Researcher: The target is a putative toxin-antitoxin system antitoxin component of the TIGR02293 family, from Chitinophagaceae. Its sequence is: MSAATNTKISLFNQYEKELSNPIAMVMKAAEGLAVSVFDEIIRISALNKNQLAAFIDATPKTIDNYRMRQHKLGRIESEQLLQLMALYKKGQEIFGDSEALNQWLKQPASGLGGIIPFDLLYTQGGINLVIEELLRIEYGALA

The starting binder is a 113-residue nanobody: DVQLQASGGGSVQAGGSLRLSCVASQNSSIFITMGWYRQVPGSQRERVALITSSSIRYAGSVEGRFTISRDNAKNSIYLQMNNLKPEDSAVYYCRALRDRIYWGQGTQVTVSS

Backbone model:
């Protein structure tokens, strides 16, 4: 399934424990993520910097300041980034790639009462609702 | 309403080839993702191949032997299956994804040794 088996990457592999274990995710968020994780999520999601910053209630300038000062991101921002990472991991599994997932995220979703999933990604609860819808889509695919 | 019609299954000896077809009742360009899944009795349906506007992905067990393709003029996707092995025996399902997932009827592939 992978063409890059001998290359060490994937952000999803690096955080596999946190993405599969809610307690591990919460504990990692409490430590705070390095700003480089924000940059890596841009790469895997195909989102732009402004959009990702907005999802975690930050500005691009705030992110740049954290980078310059070598500060870790706060707990809330870190947990939101980990949840977005989980969303993109699951979405890539279902849709094939992030561009395909983003197409779905930008359209009204019938399983979410016609809400556009992108509009939910500003809060932890909203991100969880979208992840749950992806799981329902995946479950229906197996039936 | 979306309907998917899968066809092309059958029986073949190991090393043989089959080509599966899936025709959508609507313009297939509206689907974000299309693909093929397969299921062996007693197991979960597993992904075989996916096609998007940007990429094609295969299960590792079929990479190099199977080729998915898409013909939007015919509202169809295809799965060319070469060098078939007994472990490829399964019911194959066409899948399309837009706002939700749509499934076709299964088509049986049986590969004898």
């Amino acid at each position: 399934m992978s063409a890059a088996t001998n290359t060490k990457i994937s952000l999803f592999n690096q955080y596999e424990k946190e993405l599969s274990n809610p307690i591990a995710m919460v504990m990692k968020a409490a430590e705070g993520l390095a700003v480089s994780v924000f940059d890596e999520i841009i790469r895997i999601s195909a989102l732009n910097k402004n959009q990702l910053a907005a999802f975690i209630d930050a500005t691009p300038k705030t992110i740049d300041n954290y980078r310059m000062r070598q500060h870790k991101l706060g707990r809330i921002e870190s947990e939101q980034l980990l949840q977005l990472m989980a969303l993109y991991k699951k979405g890539q599994e279902i849709f094939g790639d992030s561009e395909a997932l983003n197409q779905w995220l930008k359209q009204p979703a019938s399983g979410l009462g016609g809400i556009i999933p992108f509009d939910l990604l500003y809060t932890q609860g909203g991100i969880n609702l979208v992840i749950e819808e992806l799981l329902r889509i995946e479950y229906g695919a197996l039936a | 309403d979306v309907q998917l019609q899968a066809s092309g299954g059958g029986s073949v000896q190991a090393g043989g080839s089959l080509r599966l077809s899936c025709v959508a009742s609507q313009n297939s360009s509206i689907f974000i993702t299309m693909g093929w899944y397969r299921q062996v009795p007693g197991s979960q349906r597993e992904r075989v191949a996916l096609i998007t506007s940007s990429s094609i992905r295969y299960a590792g067990s079929v990479e190099g032997r199977f080729t998915i393709s898409r013909d939007n003029a015919k509202n169809s996707i295809y799965l060319q299956m070469n060098n078939l092995k007994p472990e490829d025996s399964a019911v194959y399902y066409c899948r399309a994804l837009r706002d939700r997932i749509y499934w076709g009827q299964g088509t049986q592939v049986t590969v004898s040794s």

Numbering runs sequentially along each chain, not by an antibody scheme. How does this design sit?

Modeller: Every structure and binding effect here is computed, and none is measured. In CDR1, Ile32 rests against target Phe95, Ala100, Gln103 and Trp104, while Thr33 touches that phenylalanine and hydrogen-bonds to its backbone. In CDR2, Thr52 and Ser55 hydrogen-bond to target Asp97, and Ser54 to target Glu99.

In CDR3, Arg95 bonds to the backbone of target Ile94, Leu97 lies against target Ile94 and Phe95, and Ile101 meets target Ile137 and Ala141. Framework residues Arg47 and Trp103 bond to the target backbone at Glu93 and Ala141, respectively.

Researcher: Does Thr33Ser make the binder stick better?

Modeller: No, predicted binding is far worse. Threonine provides both a hydrogen bond and packing at target Phe95, whereas the serine variant has no reliable pose. Serine retains the hydroxyl, so the missing methyl group probably matters for packing or for orienting that bond.

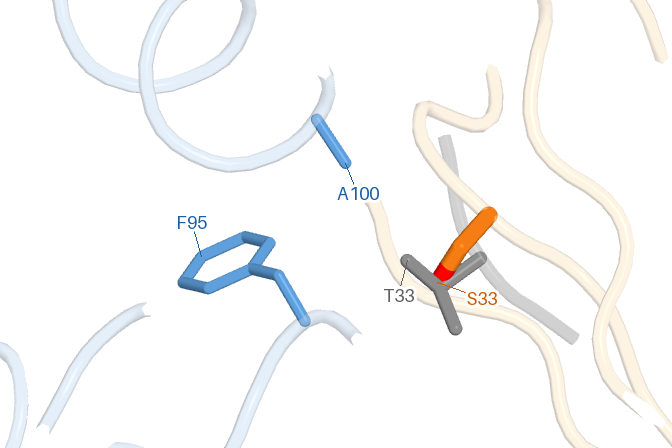
Thr33Ser, with the old side chain gray, the new one orange, and target Phe95 and Ala100 blue. These views use one predicted model apiece and draw its polar contacts as dashes; the text goes by what most predictions agree on, which may be fewer bonds.

Researcher: How does Arg57Thr, in CDR2, alter recognition of the target?

Modeller: Predicted recognition improves, and this variant becomes the current lead. Arginine only grazes target Gly96, threonine makes no steady contact here, and binder Ser54 loses its hydrogen bond to target Glu99. These contacts do not explain the gain.

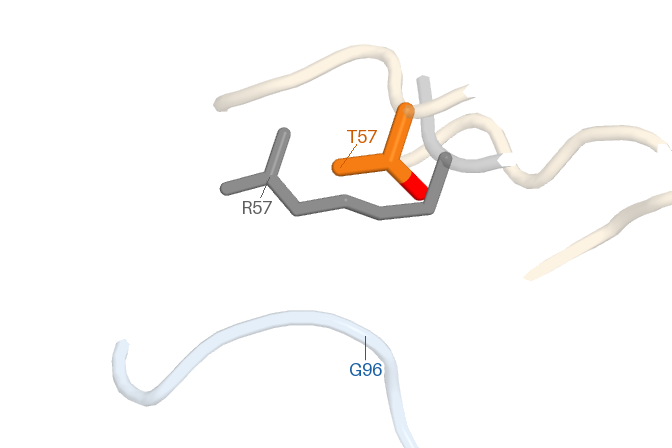
Arg57Thr beside target Gly96.

Researcher: Ser54Tyr, Ser55Arg and Asp99Tyr together: keep or toss?

Modeller: Toss; modelled binding worsens greatly. In the current lead, Ser54 touches target Glu99, Ser55 bonds to target Asp97, and Asp99 in CDR3 brushes target Trp104 and Ile137. The variant cannot be placed with confidence. The larger side chains may crowd the interface, but no single edit can be blamed.

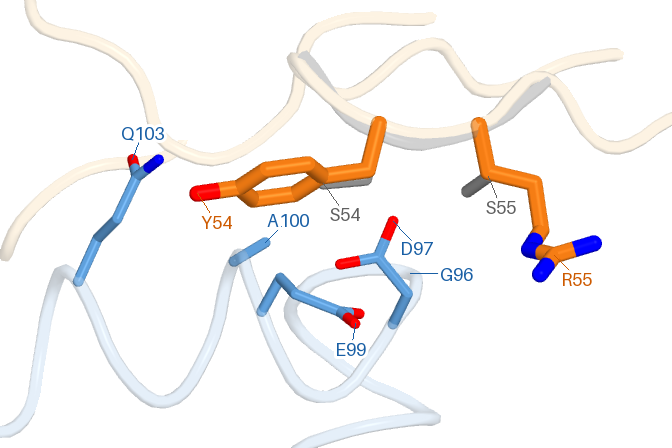
Ser55Arg and Ser54Tyr laid onto the earlier design's pose, with target Gly96, Asp97, Glu99, Ala100 and Gln103.

Researcher: Does Ser53Gly give a better grip?

Modeller: No, the predicted grip is much weaker, with no dependable pose. Binder Ser53 has no steady target contact, so the cause may be indirect: glycine frees the backbone and could loosen the CDR2 loop that presents Thr52 and Ser55.

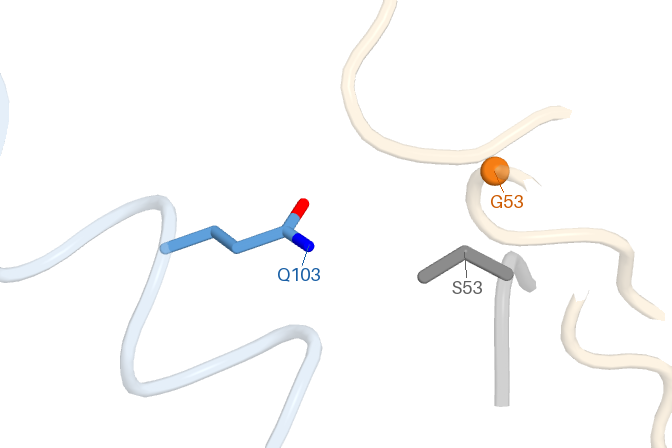
Ser53Gly near target Gln103.

Researcher: What does Asp99Pro do to recognition?

Modeller: Computed recognition worsens sharply. Aspartate only skims target Trp104 and Ile137, yet with proline no convincing complex emerges. Proline restricts the backbone and removes its amide hydrogen, which may not suit this point in CDR3.

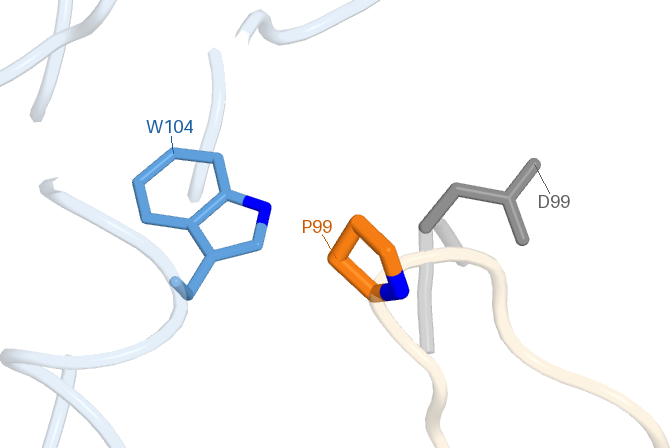
Asp99Pro beside target Trp104.

Researcher: Keep or toss the combination of Thr52Trp, Ser54Asn and Leu97Lys?

Modeller: Toss; predicted binding worsens, and the pose changes. Binder residue 52 leaves target Asp97 and Ala100 for Phe95 and Trp104, and residue 54 loses touch with target Glu99. Where leucine lay against target Ile94 and Phe95, lysine meets Glu93 and Ile94 and forms a salt bridge with target Glu138. The new contacts apparently fail to replace the old, though the edits' effects cannot be separated.

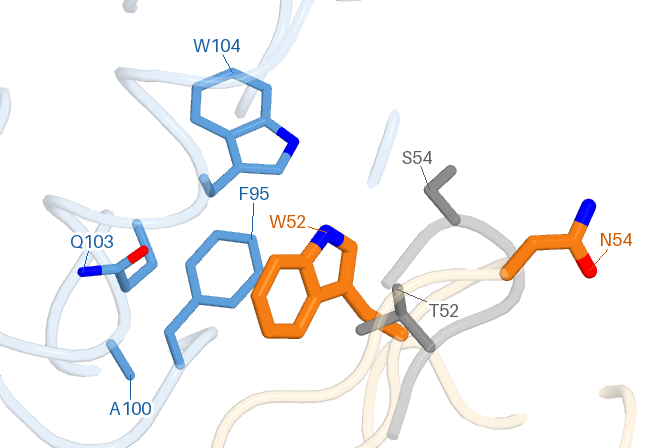
Thr52Trp and Ser54Asn, with the old binder laid onto the new pose, near target Phe95, Ala100, Gln103 and Trp104.

Researcher: Does Ile101Pro help the binder hold on?

Modeller: Yes, predicted binding improves, and the edit joins Arg57Thr in the current lead. Proline keeps the contact with target Ile137 but gives up Ala141, to which binder Trp103 also loses its hydrogen bond. In exchange, binder Asp99 gains a backbone hydrogen bond to target Trp104 and a bond to target Ser110, and binder Ser54 regains its bond to target Glu99. Proline here may hold CDR3 in a better-fitting shape.

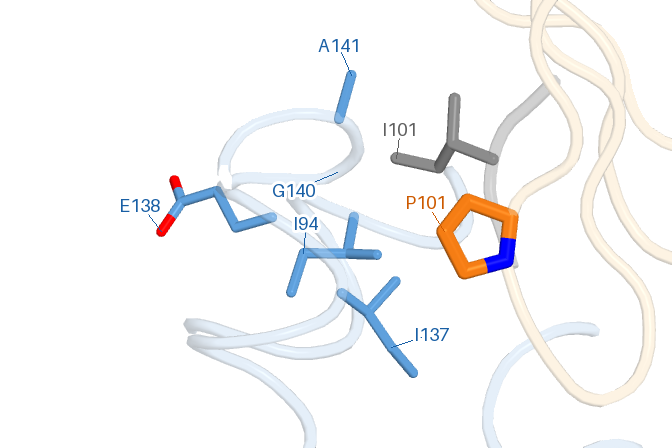
Ile101Pro with target Ile94, Ile137, Glu138, Gly140 and Ala141.

Researcher: How do Ser28Ile, Ser54Asn and Arg98Asn together change recognition?

Modeller: Modelled recognition improves, so all three enter the current lead. Residue 28, in CDR1, has no steady contact either way. Binder residue 54 trades its bond to target Glu99 for light contact with Asp97 and Glu99. In CDR3, residue 98 loses a backbone hydrogen bond to target Gln107 and just brushes target Phe95, Trp104 and Gln107. The contacts do not account for the gain, and no edit earns individual credit.

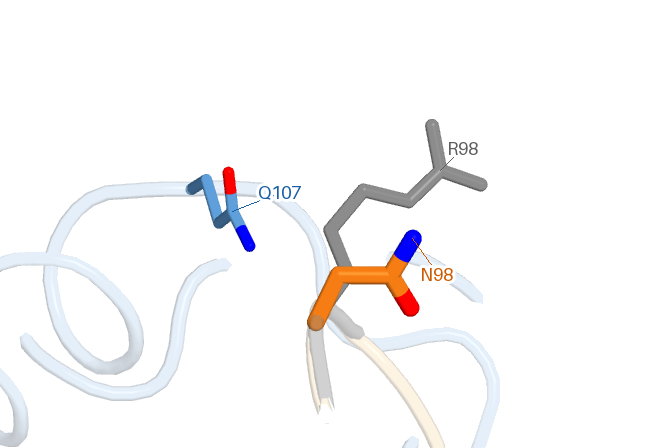
Arg98Asn beside target Gln107.

Researcher: Thr33Ile, Asp99Ser and Arg100Thr as a set: keep or toss?

Modeller: Toss; computed binding is far worse, and the binder finds no trustworthy placement. In the current lead, Thr33 bonds to the backbone of target Phe95, Asp99 bonds to target Trp104 and Ser110, and Arg100 grazes that serine. Isoleucine lacks threonine's hydroxyl, a plausible cause, but either CDR3 edit could contribute.

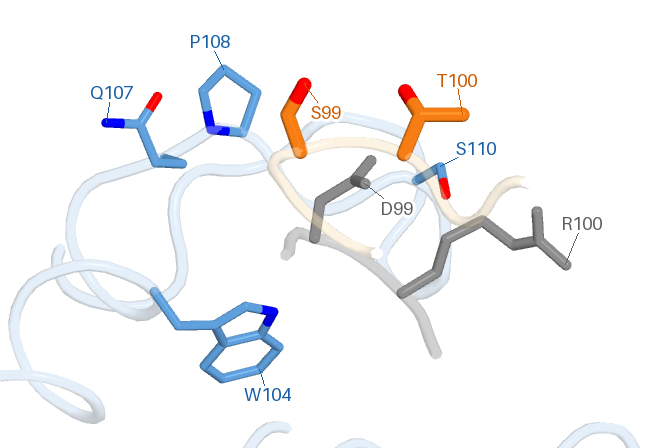
Asp99Ser and Arg100Thr with target Trp104, Gln107, Pro108 and Ser110.

Researcher: Does the binder stick better with Leu97Ser?

Modeller: No, it is predicted to bind worse. Leucine spans a hydrophobic patch formed by target Ile94, Phe95 and Ile137, while serine scarcely reaches the phenylalanine. It seems too short and polar to cover that surface.

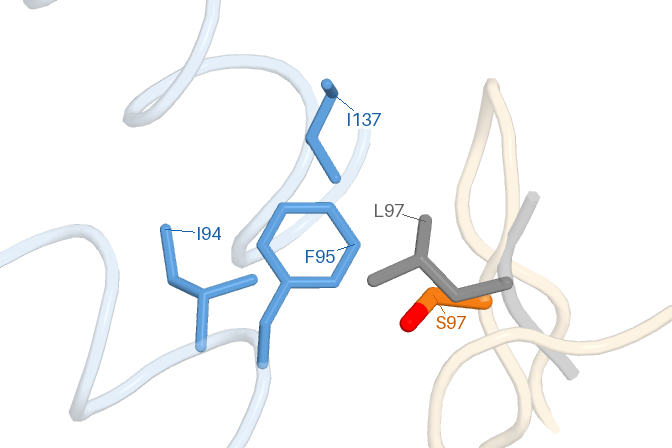
Leu97Ser with target Ile94, Phe95 and Ile137.

Researcher: How does Ser55Glu affect recognition?

Modeller: Predicted recognition becomes much worse. Serine hydrogen-bonds to target Asp97, whereas glutamate presses a negative charge against it, making repulsion the likely cause. Binder Asn54 gains a bond to target Glu99, but binder Asp99 loses its backbone bond to target Trp104.

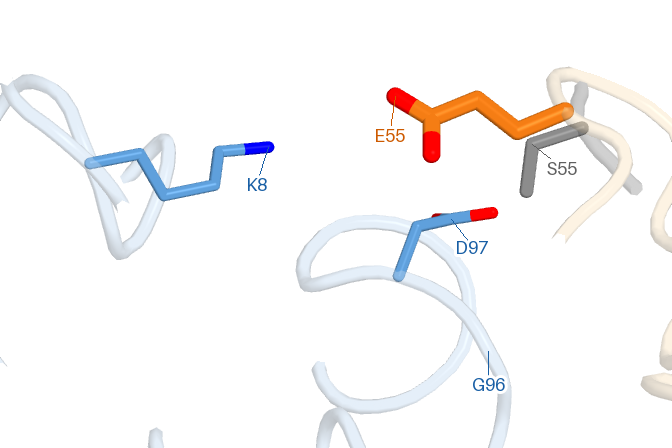
Ser55Glu with target Lys8, Gly96 and Asp97.

Researcher: Asn98Ser: keep or toss, binding-wise?

Modeller: Either; predicted binding is about the same, and the current lead retains asparagine. Both side chains only brush target Phe95, Trp104 and Gln107, so exchanging these small polar residues appears to matter little.

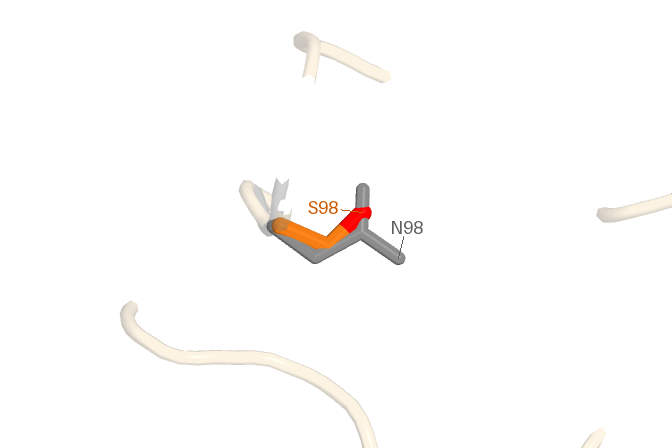
Asn98Ser, with no target residue near enough to be drawn.

Researcher: Does Asp99Gln tighten binding?

Modeller: No, modelled binding stays roughly where it was, and aspartate remains. Its bonds to target Trp104 and Ser110 give way to a glutamine hydrogen bond with the backbone of target Pro108. The new bond along this target loop may compensate.

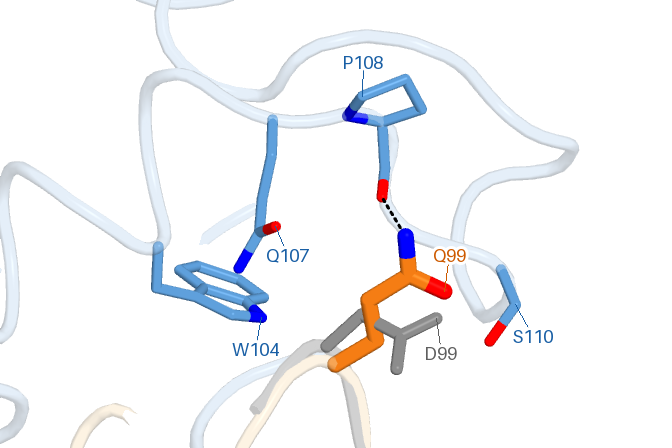
Asp99Gln with target Trp104, Gln107, Pro108 and Ser110.

Researcher: What happens to recognition with Leu97Asn?

Modeller: It is predicted to worsen. Asparagine still touches target Phe95 and bonds to the backbone of target Ile94, but lacks leucine's packing against Ile94 and Ile137. Binder Arg95 shifts its bond from the backbone of target Ile94 to that of Ile137, and binder Asp99 loses its backbone bond to target Trp104. A polar contact seems a poor substitute for covering this patch.

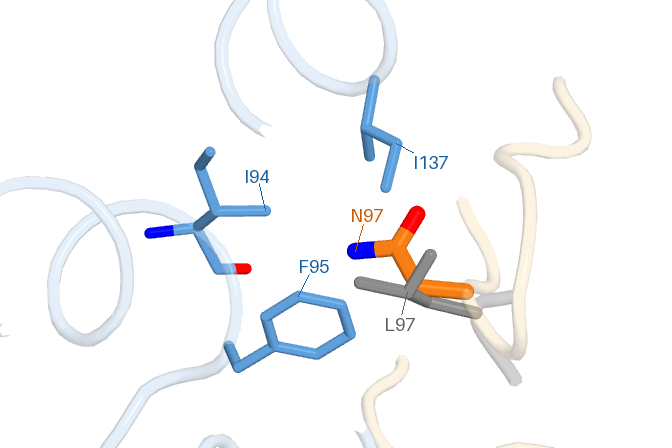
Leu97Asn with target Ile94, Phe95 and Ile137.

Researcher: Keep or toss Leu50Lys, in CDR2?

Modeller: Toss; computed binding falls steeply, leaving no credible pose. Leucine lies against target Gly96, where the absence of a side chain lets it approach the backbone closely. Burying a charged lysine there would probably be costly.

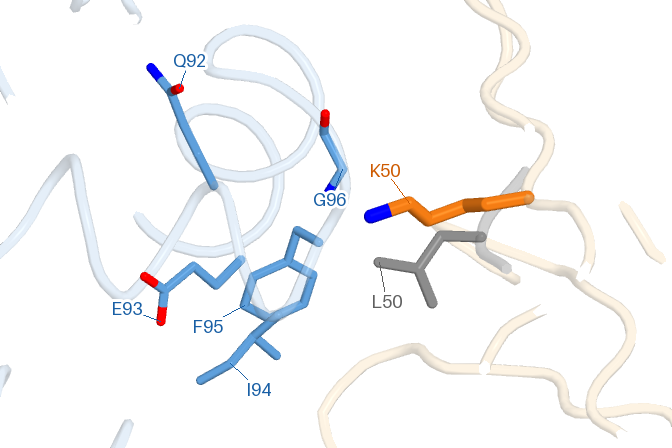
Leu50Lys with target Gln92, Glu93, Ile94, Phe95 and Gly96.

Researcher: Does Leu50Tyr make it stick better?

Modeller: No, predicted binding is far worse. Tyrosine keeps the contact with target Gly96 and bonds to the backbone of target Ile94. Binder Asn54 also gains contact with target Glu99, and binder Asp99 a bond to the backbone of target Ser110. However, framework Arg45 leaves target Leu142, and binder Asp99 loses its backbone bond to target Trp104. The larger ring may shift how the whole binder sits.

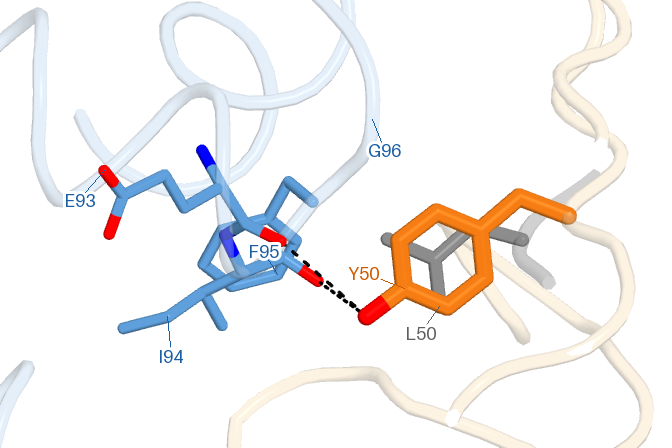
Leu50Tyr with target Glu93, Ile94, Phe95 and Gly96.

Researcher: How does Leu50Asp alter recognition?

Modeller: Modelled recognition worsens greatly. Aspartate loses the contact with target Gly96 and finds no steady replacement. The gains and losses elsewhere match those with tyrosine, and binder Leu97 also parts from target Ile137. Together, these variants suggest that the position needs a nonpolar side chain of about leucine's size.

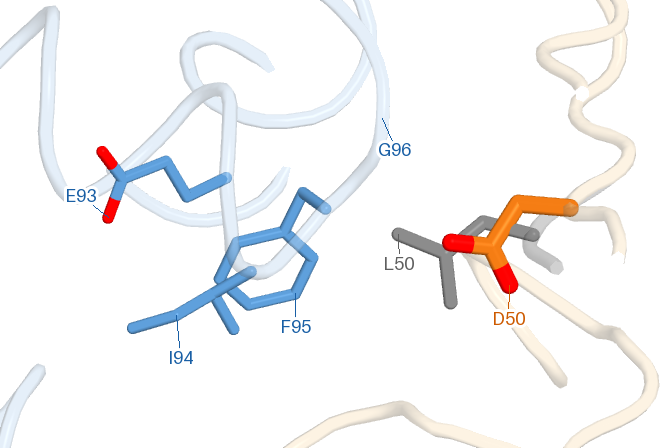
Leu50Asp with target Glu93, Ile94, Phe95 and Gly96.

Researcher: Asn54Thr: keep or toss?

Modeller: Either; expected binding is essentially unchanged, so asparagine stays. Threonine replaces light contact with target Asp97 and Glu99 with a hydrogen bond to that aspartate. Binder Thr52 and Ser55 already bond to it, so another partner may add little.

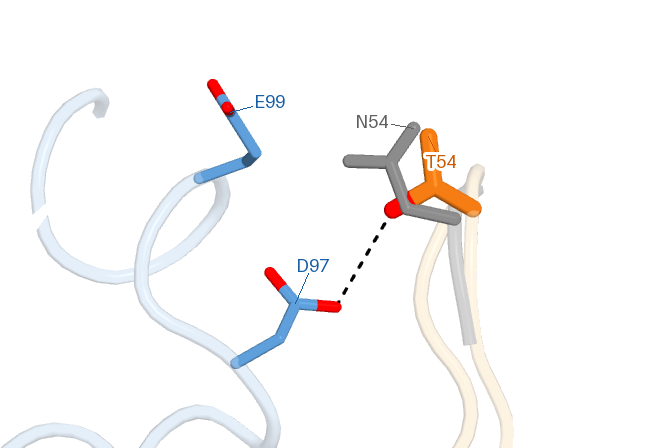
Asn54Thr with target Asp97 and Glu99.

Researcher: Which design comes out best overall?

Modeller: The one carrying Ser28Ile, Ser54Asn, Arg57Thr, Arg98Asn and Ile101Pro: DVQLQASGGGSVQAGGSLRLSCVASQNISIFITMGWYRQVPGSQRERVALITSNSITYAGSVEGRFTISRDNAKNSIYLQMNNLKPEDSAVYYCRALNDRPYWGQGTQVTVSS

It is predicted to bind far better than the start, with a confidently modelled interface. In this complex, binder Thr57 hydrogen-bonds to the backbone of target Gly96, and framework Gln44 and Arg45 rest against target Tyr139 and Leu142, respectively.

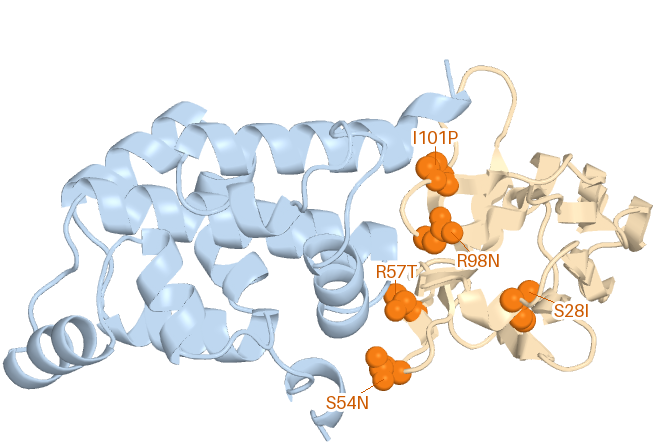
The whole final complex, with the target pale blue, the binder pale orange, and side chains that differ from the start as orange spheres.

Researcher: What does this target want from a binder?

Modeller: The predictions favor nonpolar cover around the target's Ile94 to Gly96 stretch: binder Leu97 over target Ile94, Phe95 and Ile137, Leu50 against target Gly96, and Ile32 against target Phe95 and Trp104. Binder Thr33, Thr57 and Arg95 hydrogen-bond to that stretch's backbone, while the small hydroxyl side chains of Thr52 and Ser55 meet target Asp97. The case for binder Ile32, Thr52 and Arg95 rests mainly on contacts, since none is edited alone.

In CDR3, they favor proline at 101 and accept aspartate or glutamine at 99. Binder positions 54 and 98 tolerate the small polar swaps tried. They disfavor charge or an aromatic ring at binder position 50, polar residues at 97, a negative charge at 55, serine at 33, glycine at 53 and proline at 99. Above all, they favor keeping the close nonpolar fit over trading it for an extra hydrogen bond.